The surface this binder covers lies mostly along two helices of the target, the PTS lactose/cellobiose transporter subunit IIA from Lacticaseibacillus. Leucine, isoleucine and phenylalanine form a nonpolar patch there, interspersed with charged and polar side chains.

Target sequence: MSEDEINKVSMQIILHAGDARNQISDALEKIGDQKFEAATNLLTAAQENIKKAHEAQTNTIQAAAQGTEIPYSVLFSHAQDTLMTIMSEMNIAKQLIRLFKRVDFKEE

Starting minibinder, 74 residues: MSARRKLAEGIREFAEQGYYHLARFLLRALIEDPSLETIRRAAYYAKDFAHVELSEEEKEEVRRGIEELFRRLQ

Predicted complex (target, then binder):
Amino acid sequence: MSEDEINKVSMQIILHAGDARNQISDALEKIGDQKFEAATNLLTAAQENIKKAHEAQTNTIQAAAQGTEIPYSVLFSHAQDTLMTIMSEMNIAKQLIRLFKRVDFKEE
Amino acid sequence: MSARRKLAEGIREFAEQGYYHLARFLLRALIEDPSLETIRRAAYYAKDFAHVELSEEEKEEVRRGIEELFRRLQ
Repeated sequence: MSEDEINKVSMQIILHAGDARNQISDALEKIGDQKFEAATNLLTAAQENIKKAHEAQTNTIQAAAQGTEIPYSVLFSHAQDTLMTIMSEMNIAKQLIRLFKRVDFKEE
Repeated sequence: MSARRKLAEGIREFAEQGYYHLARFLLRALIEDPSLETIRRAAYYAKDFAHVELSEEEKEEVRRGIEELFRRLQ
């Protein structure tokens, strides 16, 4: 795998992860406004972007494990960190939906 | 069960999953301004705090703060 190829894969990961991050940010706004159906729809879309980014990462890691020479790439390392960060943000958003749906803010 | 008790349970769940800075942020917001609206708005910033690691001493302070909150809500 060439340096250009690994950097192109890395950019694909970053782009899909970035789209997911934007959708998660929008979902958090909807959660704060108690618009939980809209938030869930945004997280579903974010999950599709996370899936695409994760598949690109997994394919590269599997190729390396099977003996393909993969050049070191700072951009690829950044892409992996970015994806892991965004997967954690997705988990938090899902848990906030569950929490806020069970809390009746109007009781107080 | 009161809305504040349900929130305290959720904050504890975040801490148990390792999201201590987020738990500390939400706990402080509830204590300093006991408005459920303030907690709801703080969710907007949740992602900014998800990735900050606290020291073990800071984590223990969060655990104690959560337990004290539950004592006050009994």

All structures and outcomes described here are computed predictions that no experiment has verified. Each candidate adds substitutions to the template, meaning the best design so far. At the outset, the binder meets the target through its first and third helices and nearby loops.

The first candidate is R4P+L36I+A43K. Arg4 has no steady partner, Leu36 rests on the target's Phe105, and Ala43, in helix 3, grazes the target's Leu28, Leu96 and Phe100. The predicted binding verdict is unfavorable. No reliable bound arrangement emerges. Proline may disturb helix 1, or lysine may bring charge into nonpolar surroundings.

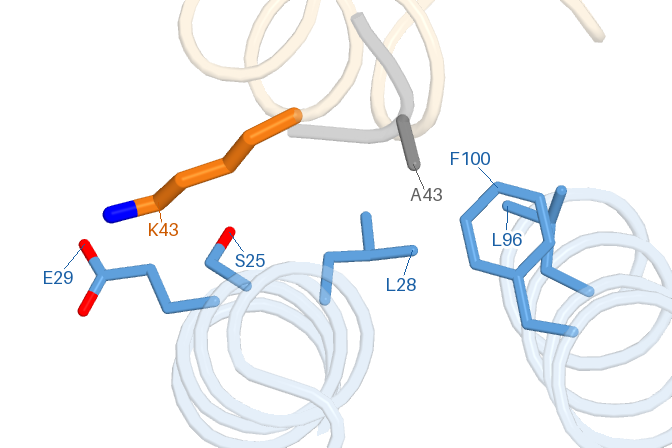
A43K near target Leu28, Leu96 and Phe100, with the old side chain gray, the new one orange and target residues blue. The close-ups each come from a single predicted structure, whose polar contacts are dashed; only those that persist from model to model count as bonds in the text.

In G10L+K47T+A50W, Gly10 starts out brushing the target's Leu99 and Arg102, while Lys47 lies against target Leu28 and Glu89, and Ala50 against target Ile92. Were the binder to take on these substitutions, the expected result would be a loss of binding. Its placement becomes uncertain, perhaps because two very small residues turn bulky.

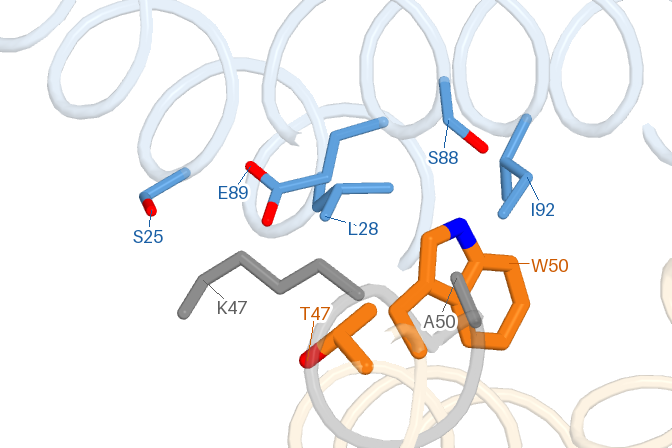
K47T+A50W beside target Leu28, Glu89 and Ile92.

R4S+F14Y+R40Q alters the unengaged Arg4 and two contact residues. Phe14 sits on the target's Ile92, Gln95 and Leu96, and Arg40 hydrogen-bonds to the backbone of target Gly32. The set is predicted to make the binder bind worse, with no dependable complex. Burying a hydroxyl or shortening the hydrogen-bond donor could each be costly.

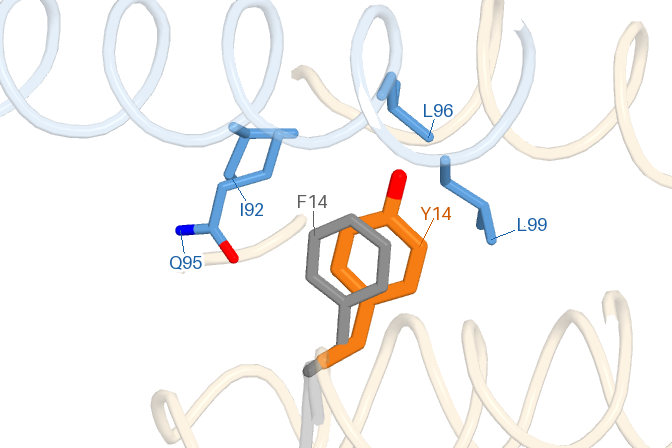
F14Y among target Ile92, Gln95, Leu96 and Leu99.

L7T+A43V+A46E acts on the nonpolar patch. Leu7 contacts the target's Leu99 and Val103, while Ala43 and Ala46 both skim target Leu96 and its neighbors. The computed verdict on binding is unfavorable. The new contacts cannot be read with confidence, but threonine and glutamate plausibly suit this oily surface poorly.

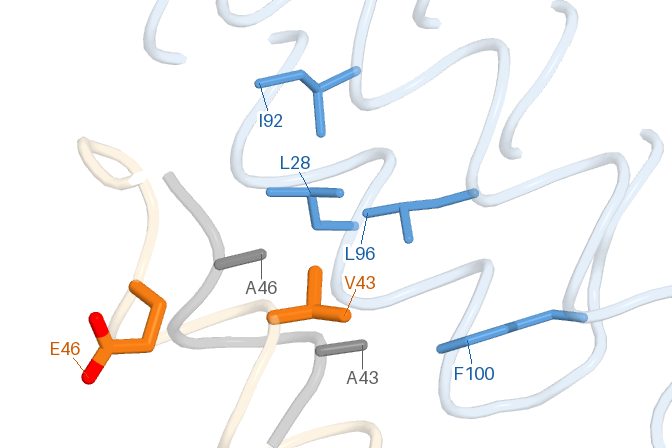
A43V+A46E facing target Leu28, Ile92, Leu96 and Phe100.

L36A+A46L+K47R trims the leucine on target Phe105, enlarges the alanine near target Ile92 and Leu96, and exchanges the lysine on target Leu28 and Glu89. The modelled result is weaker binding. The binder finds no clear position, so lost packing cannot be told apart from crowding.

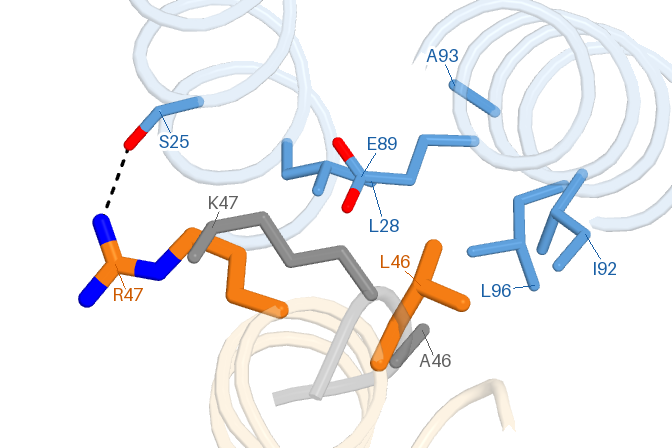
A46L+K47R near target Leu28, Glu89, Ile92 and Leu96.

F14M changes only the helix 1 ring that lies on the target's Ile92, Gln95 and Leu96. It is predicted to make the binder bind better. Met14 settles against target Gln95 and Leu99, and the binder's Tyr19 gains packing on target Asn91 and Gln95, although some hydrogen bonds disappear elsewhere. A flexible nonpolar chain may fit here more easily than a rigid ring. F14M joins the template.

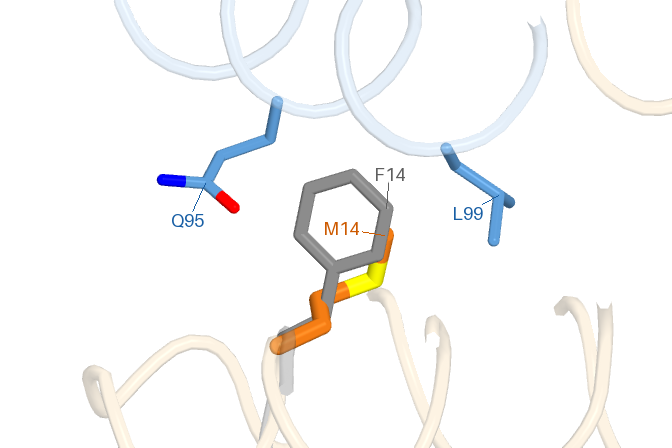
F14M with target Gln95 and Leu99.

Next comes K6R+R40L+A43G. In this template, Lys6 lightly touches the target's Arg102 and Val103, Arg40 lies on target Gly32 and Phe100, and Ala43 shares that phenylalanine. The predicted binding verdict is strongly unfavorable, and no convincing complex forms. Glycine could loosen helix 3, though the three effects are entangled.

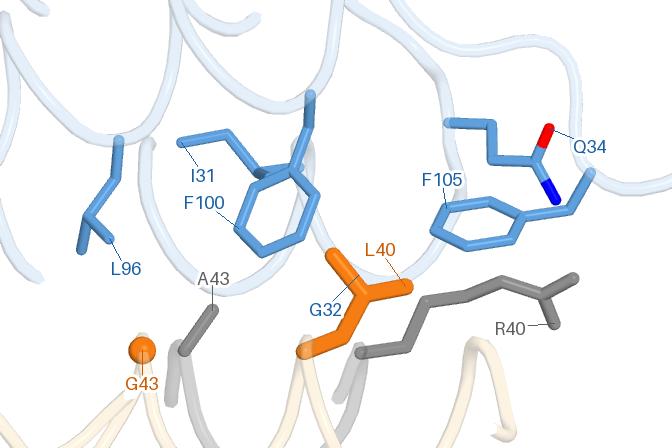
R40L+A43G near target Gly32, Leu96 and Phe100.

E9L+I39V+A50E replaces Glu9, which forms a salt bridge with target Arg102; Ile39, which touches target Phe100; and Ala50, which meets target Ser88 and Glu89. With these substitutions, a large loss of binding would be expected. The bound geometry is unresolved, but removing a charge pair and placing one glutamate beside another are both plausible penalties.

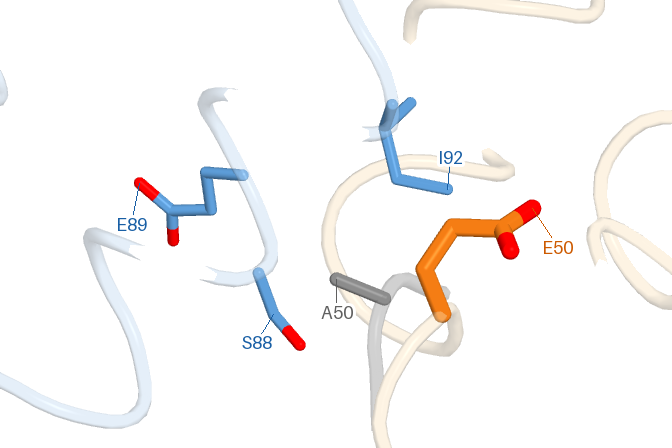
A50E beside target Ser88, Glu89 and Ile92.

Y19R exchanges the loop tyrosine that covers the target's Asn91, Ile92 and Gln95. In the prediction, it makes the binder bind far worse and leaves it without a settled position. The flat ring probably supplies packing that a flexible, charged arginine cannot.

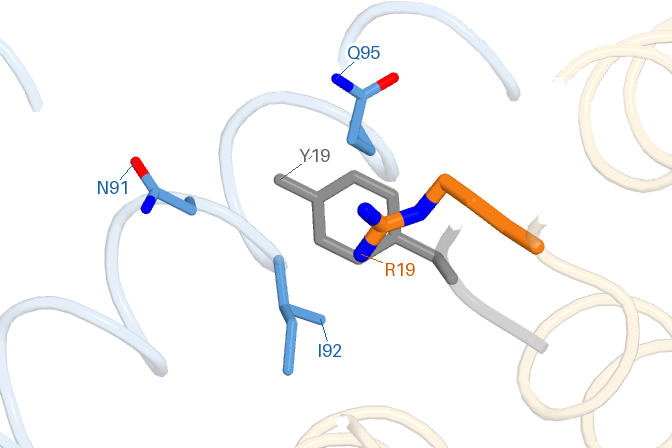
Y19R with target Asn91, Ile92 and Gln95.

R40L now appears alone, replacing the arginine against target Gly32 and Phe100. Looking at this substitution, the computed binding verdict is strongly unfavorable. No trustworthy arrangement results, suggesting that this site needs arginine's reach or polar tip. R40L could therefore account for the earlier loss with K6R+R40L+A43G, without clearing its companions.

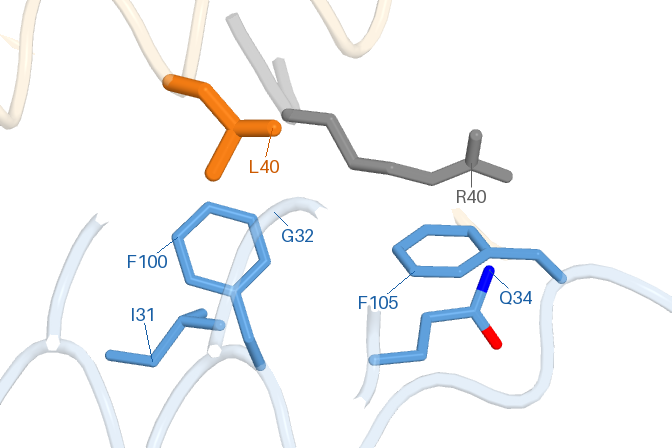
R40L near target Gly32, Gln34, Phe100 and Phe105.

A43P puts proline in helix 3, where alanine contacts the target's Phe100. Were the binder to adopt it, the predicted result would be a large improvement in binding. Pro43 nestles against target Ile31, Gly32 and Phe100. Elsewhere, the binder's Leu7 reaches target Phe105 and its Leu26 reaches target Leu96, while its Ile39 eases away from target Phe100. Proline often disrupts helices, but is better tolerated near their beginnings, and its compact ring seems to match this spot. A43P is carried forward.

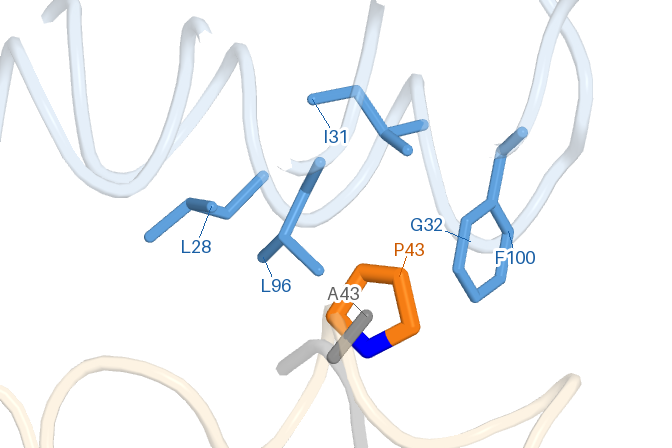
A43P among target Ile31, Gly32, Leu96 and Phe100.

In E13Y+F25L+I39V, the outgoing Glu13 forms a salt bridge with target Arg102, Phe25 has no steady target contact, and Ile39 grazes target Phe100 and Phe105. Together, the substitutions are predicted to make the binder bind better. Tyr13 lies against target Arg98, Leu25 stays off the interface, and Val39 remains marginal. The binder's Arg40 also regains its hydrogen bond to the backbone of target Gly32. A ring against arginine is an attractive explanation, but no candidate isolates it. All three enter the template.

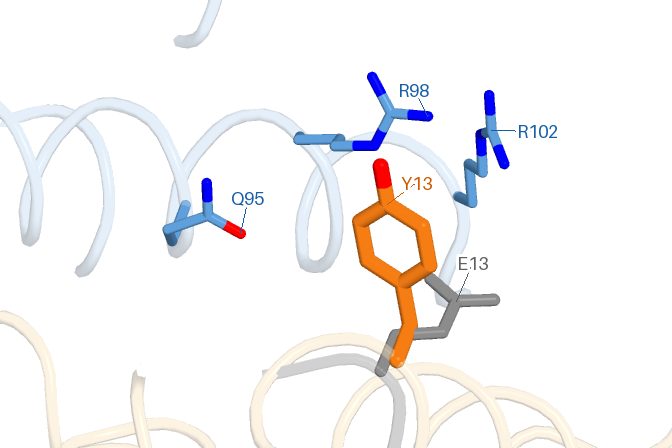
E13Y with target Gln95, Arg98 and Arg102.

Y44E replaces a helix 3 tyrosine that rests on the target's Glu29 and Gly32 and hydrogen-bonds to its Gly32 and Asp33. The modelled binding verdict is unfavorable. Glu44 keeps only the contact with target Glu29. The likely costs are the lost hydrogen bonds and a negative charge beside two acidic residues.

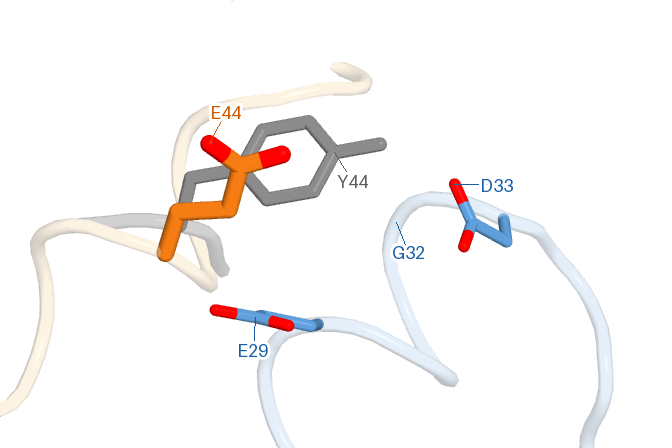
Y44E beside target Glu29, Gly32 and Asp33.

R4L+Y13N+Y19R changes the unengaged Arg4 and two rings, Tyr13 on target Arg98 and Tyr19 on target Asn91 and Gln95. The expected result is a large loss of binding, with no well-defined complex. Y19R was damaging alone on an earlier template and may be sufficient here.

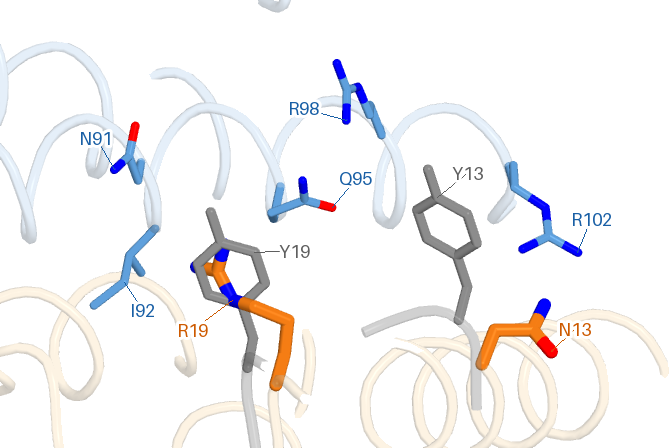
Y13N+Y19R near target Asn91, Gln95 and Arg98.

K47E reverses the charge of a lysine that hydrogen-bonds to the target's Ser25 and leans on its Leu28. The binder is predicted to bind far worse and cannot be placed reliably. Glutamate presumably gives up those contacts and may be repelled by nearby target Glu89.

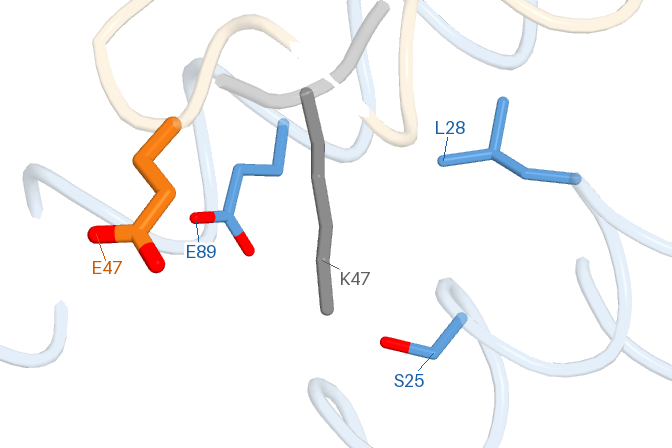
K47E with target Ser25, Leu28 and Glu89.

A3I+G10S+R40L enlarges Ala3, which skims target Val103, Asp104 and Glu107, and Gly10, which skims target Leu99. It also removes the arginine that now engages target Gly32 and Phe105. The computed verdict on binding is strongly unfavorable. There is no credible complex to inspect, but its earlier showing makes R40L the leading suspect.

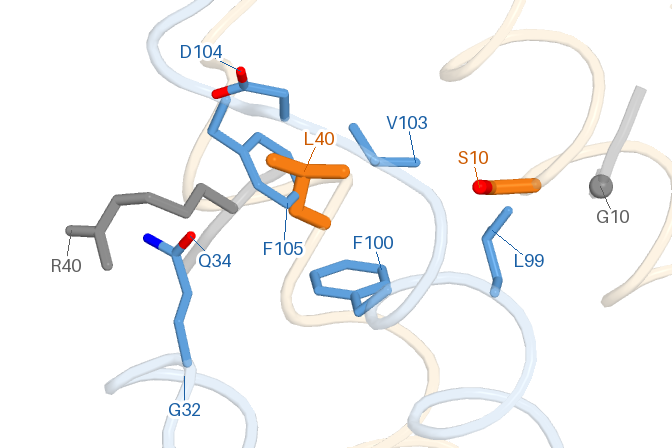
G10S+R40L near target Gly32, Leu99 and Phe105.

L7I+G10N+A50G reshapes Leu7, which spans the target's Leu99, Val103 and Phe105, along with Gly10 near target Leu99 and Ala50 on target Glu89. Taking these on would bring a large predicted loss of binding. Ile7 retains only target Val103, Asn10 presses on target Leu99, and Gly50 has no steady contact. Thinner nonpolar packing is a likely cause, whether from isoleucine's different branching or from asparagine nudging the helix away.

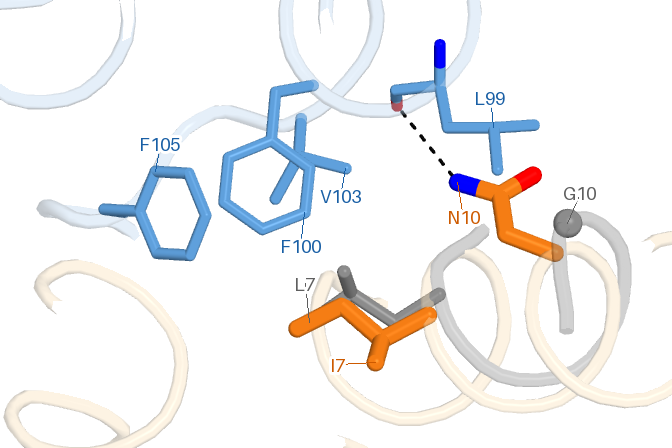
L7I+G10N facing target Leu99, Val103 and Phe105.

P43L replaces the proline now surrounded by the target's Ile31, Gly32, Leu96 and Phe100. It is predicted to make the binder bind far worse, with no secure placement. Since leucine is also nonpolar, size and shape probably matter more here than greasiness.

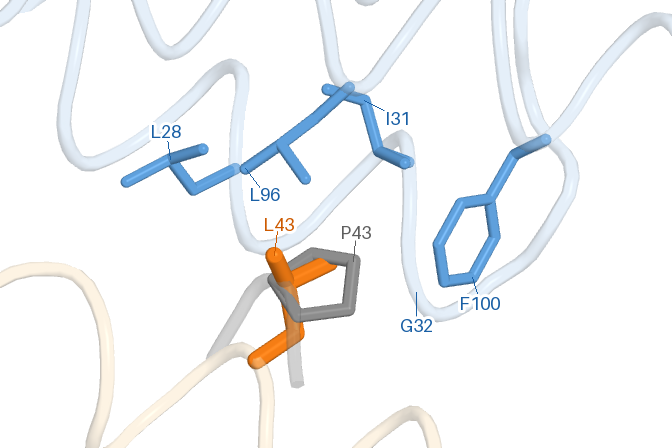
P43L among target Ile31, Gly32, Leu96 and Phe100.

A3R lengthens the alanine that brushes the target's Val103, Asp104 and Glu107. Looking at A3R, the predicted binding verdict is neutral. Arg3 lies along target Val103 and Phe105 and hydrogen-bonds to the backbone of target Asp104. However, the binder's Leu26 and Pro43 lose their packing on target Leu96, and its Arg40 loses the bond to target Gly32. The gains and losses appear to cancel, and the template keeps alanine.

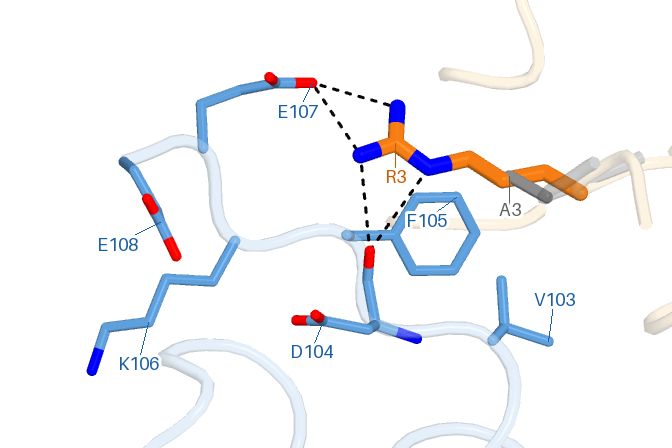
A3R beside target Val103, Asp104 and Phe105.

The best design overall carries E13Y+F14M+F25L+I39V+A43P. It is predicted to bind far better than the starting design, through a confidently modelled interface.

Final sequence: MSARRKLAEGIRYMAEQGYYHLARLLLRALIEDPSLETVRRAPYYAKDFAHVELSEEEKEEVRRGIEELFRRLQ

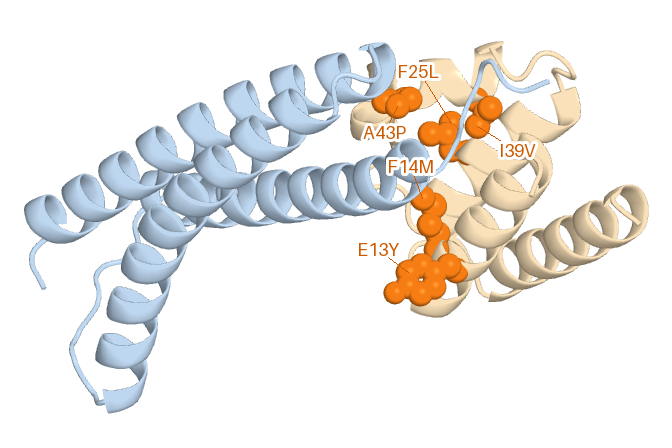
The final complex, with the target pale blue, the binder pale orange and side chains that differ from the start as orange spheres.

Against this target, the predictions favor closely fitted nonpolar side chains at the center: compact proline at binder position 43 against target Ile31, Gly32, Leu96 and Phe100, flexible methionine at 14 against target Gln95 and Leu99, and leucine at 7 across target Leu99, Val103 and Phe105. The binder's Leu22 and Leu26 add packing on target Leu96, though neither is varied.

Around that center, they favor tyrosines at binder positions 19 and 44, and long, positively charged hydrogen-bond donors, arginine at 40 and lysine at 47. Tyrosine at 13 has support only as part of a group. They argue against glutamate at 44 or 47 near the target's acidic residues, leucine at 40 or 43, and arginine at 19. New contacts at the edge seem to offer little when central ones are lost in exchange.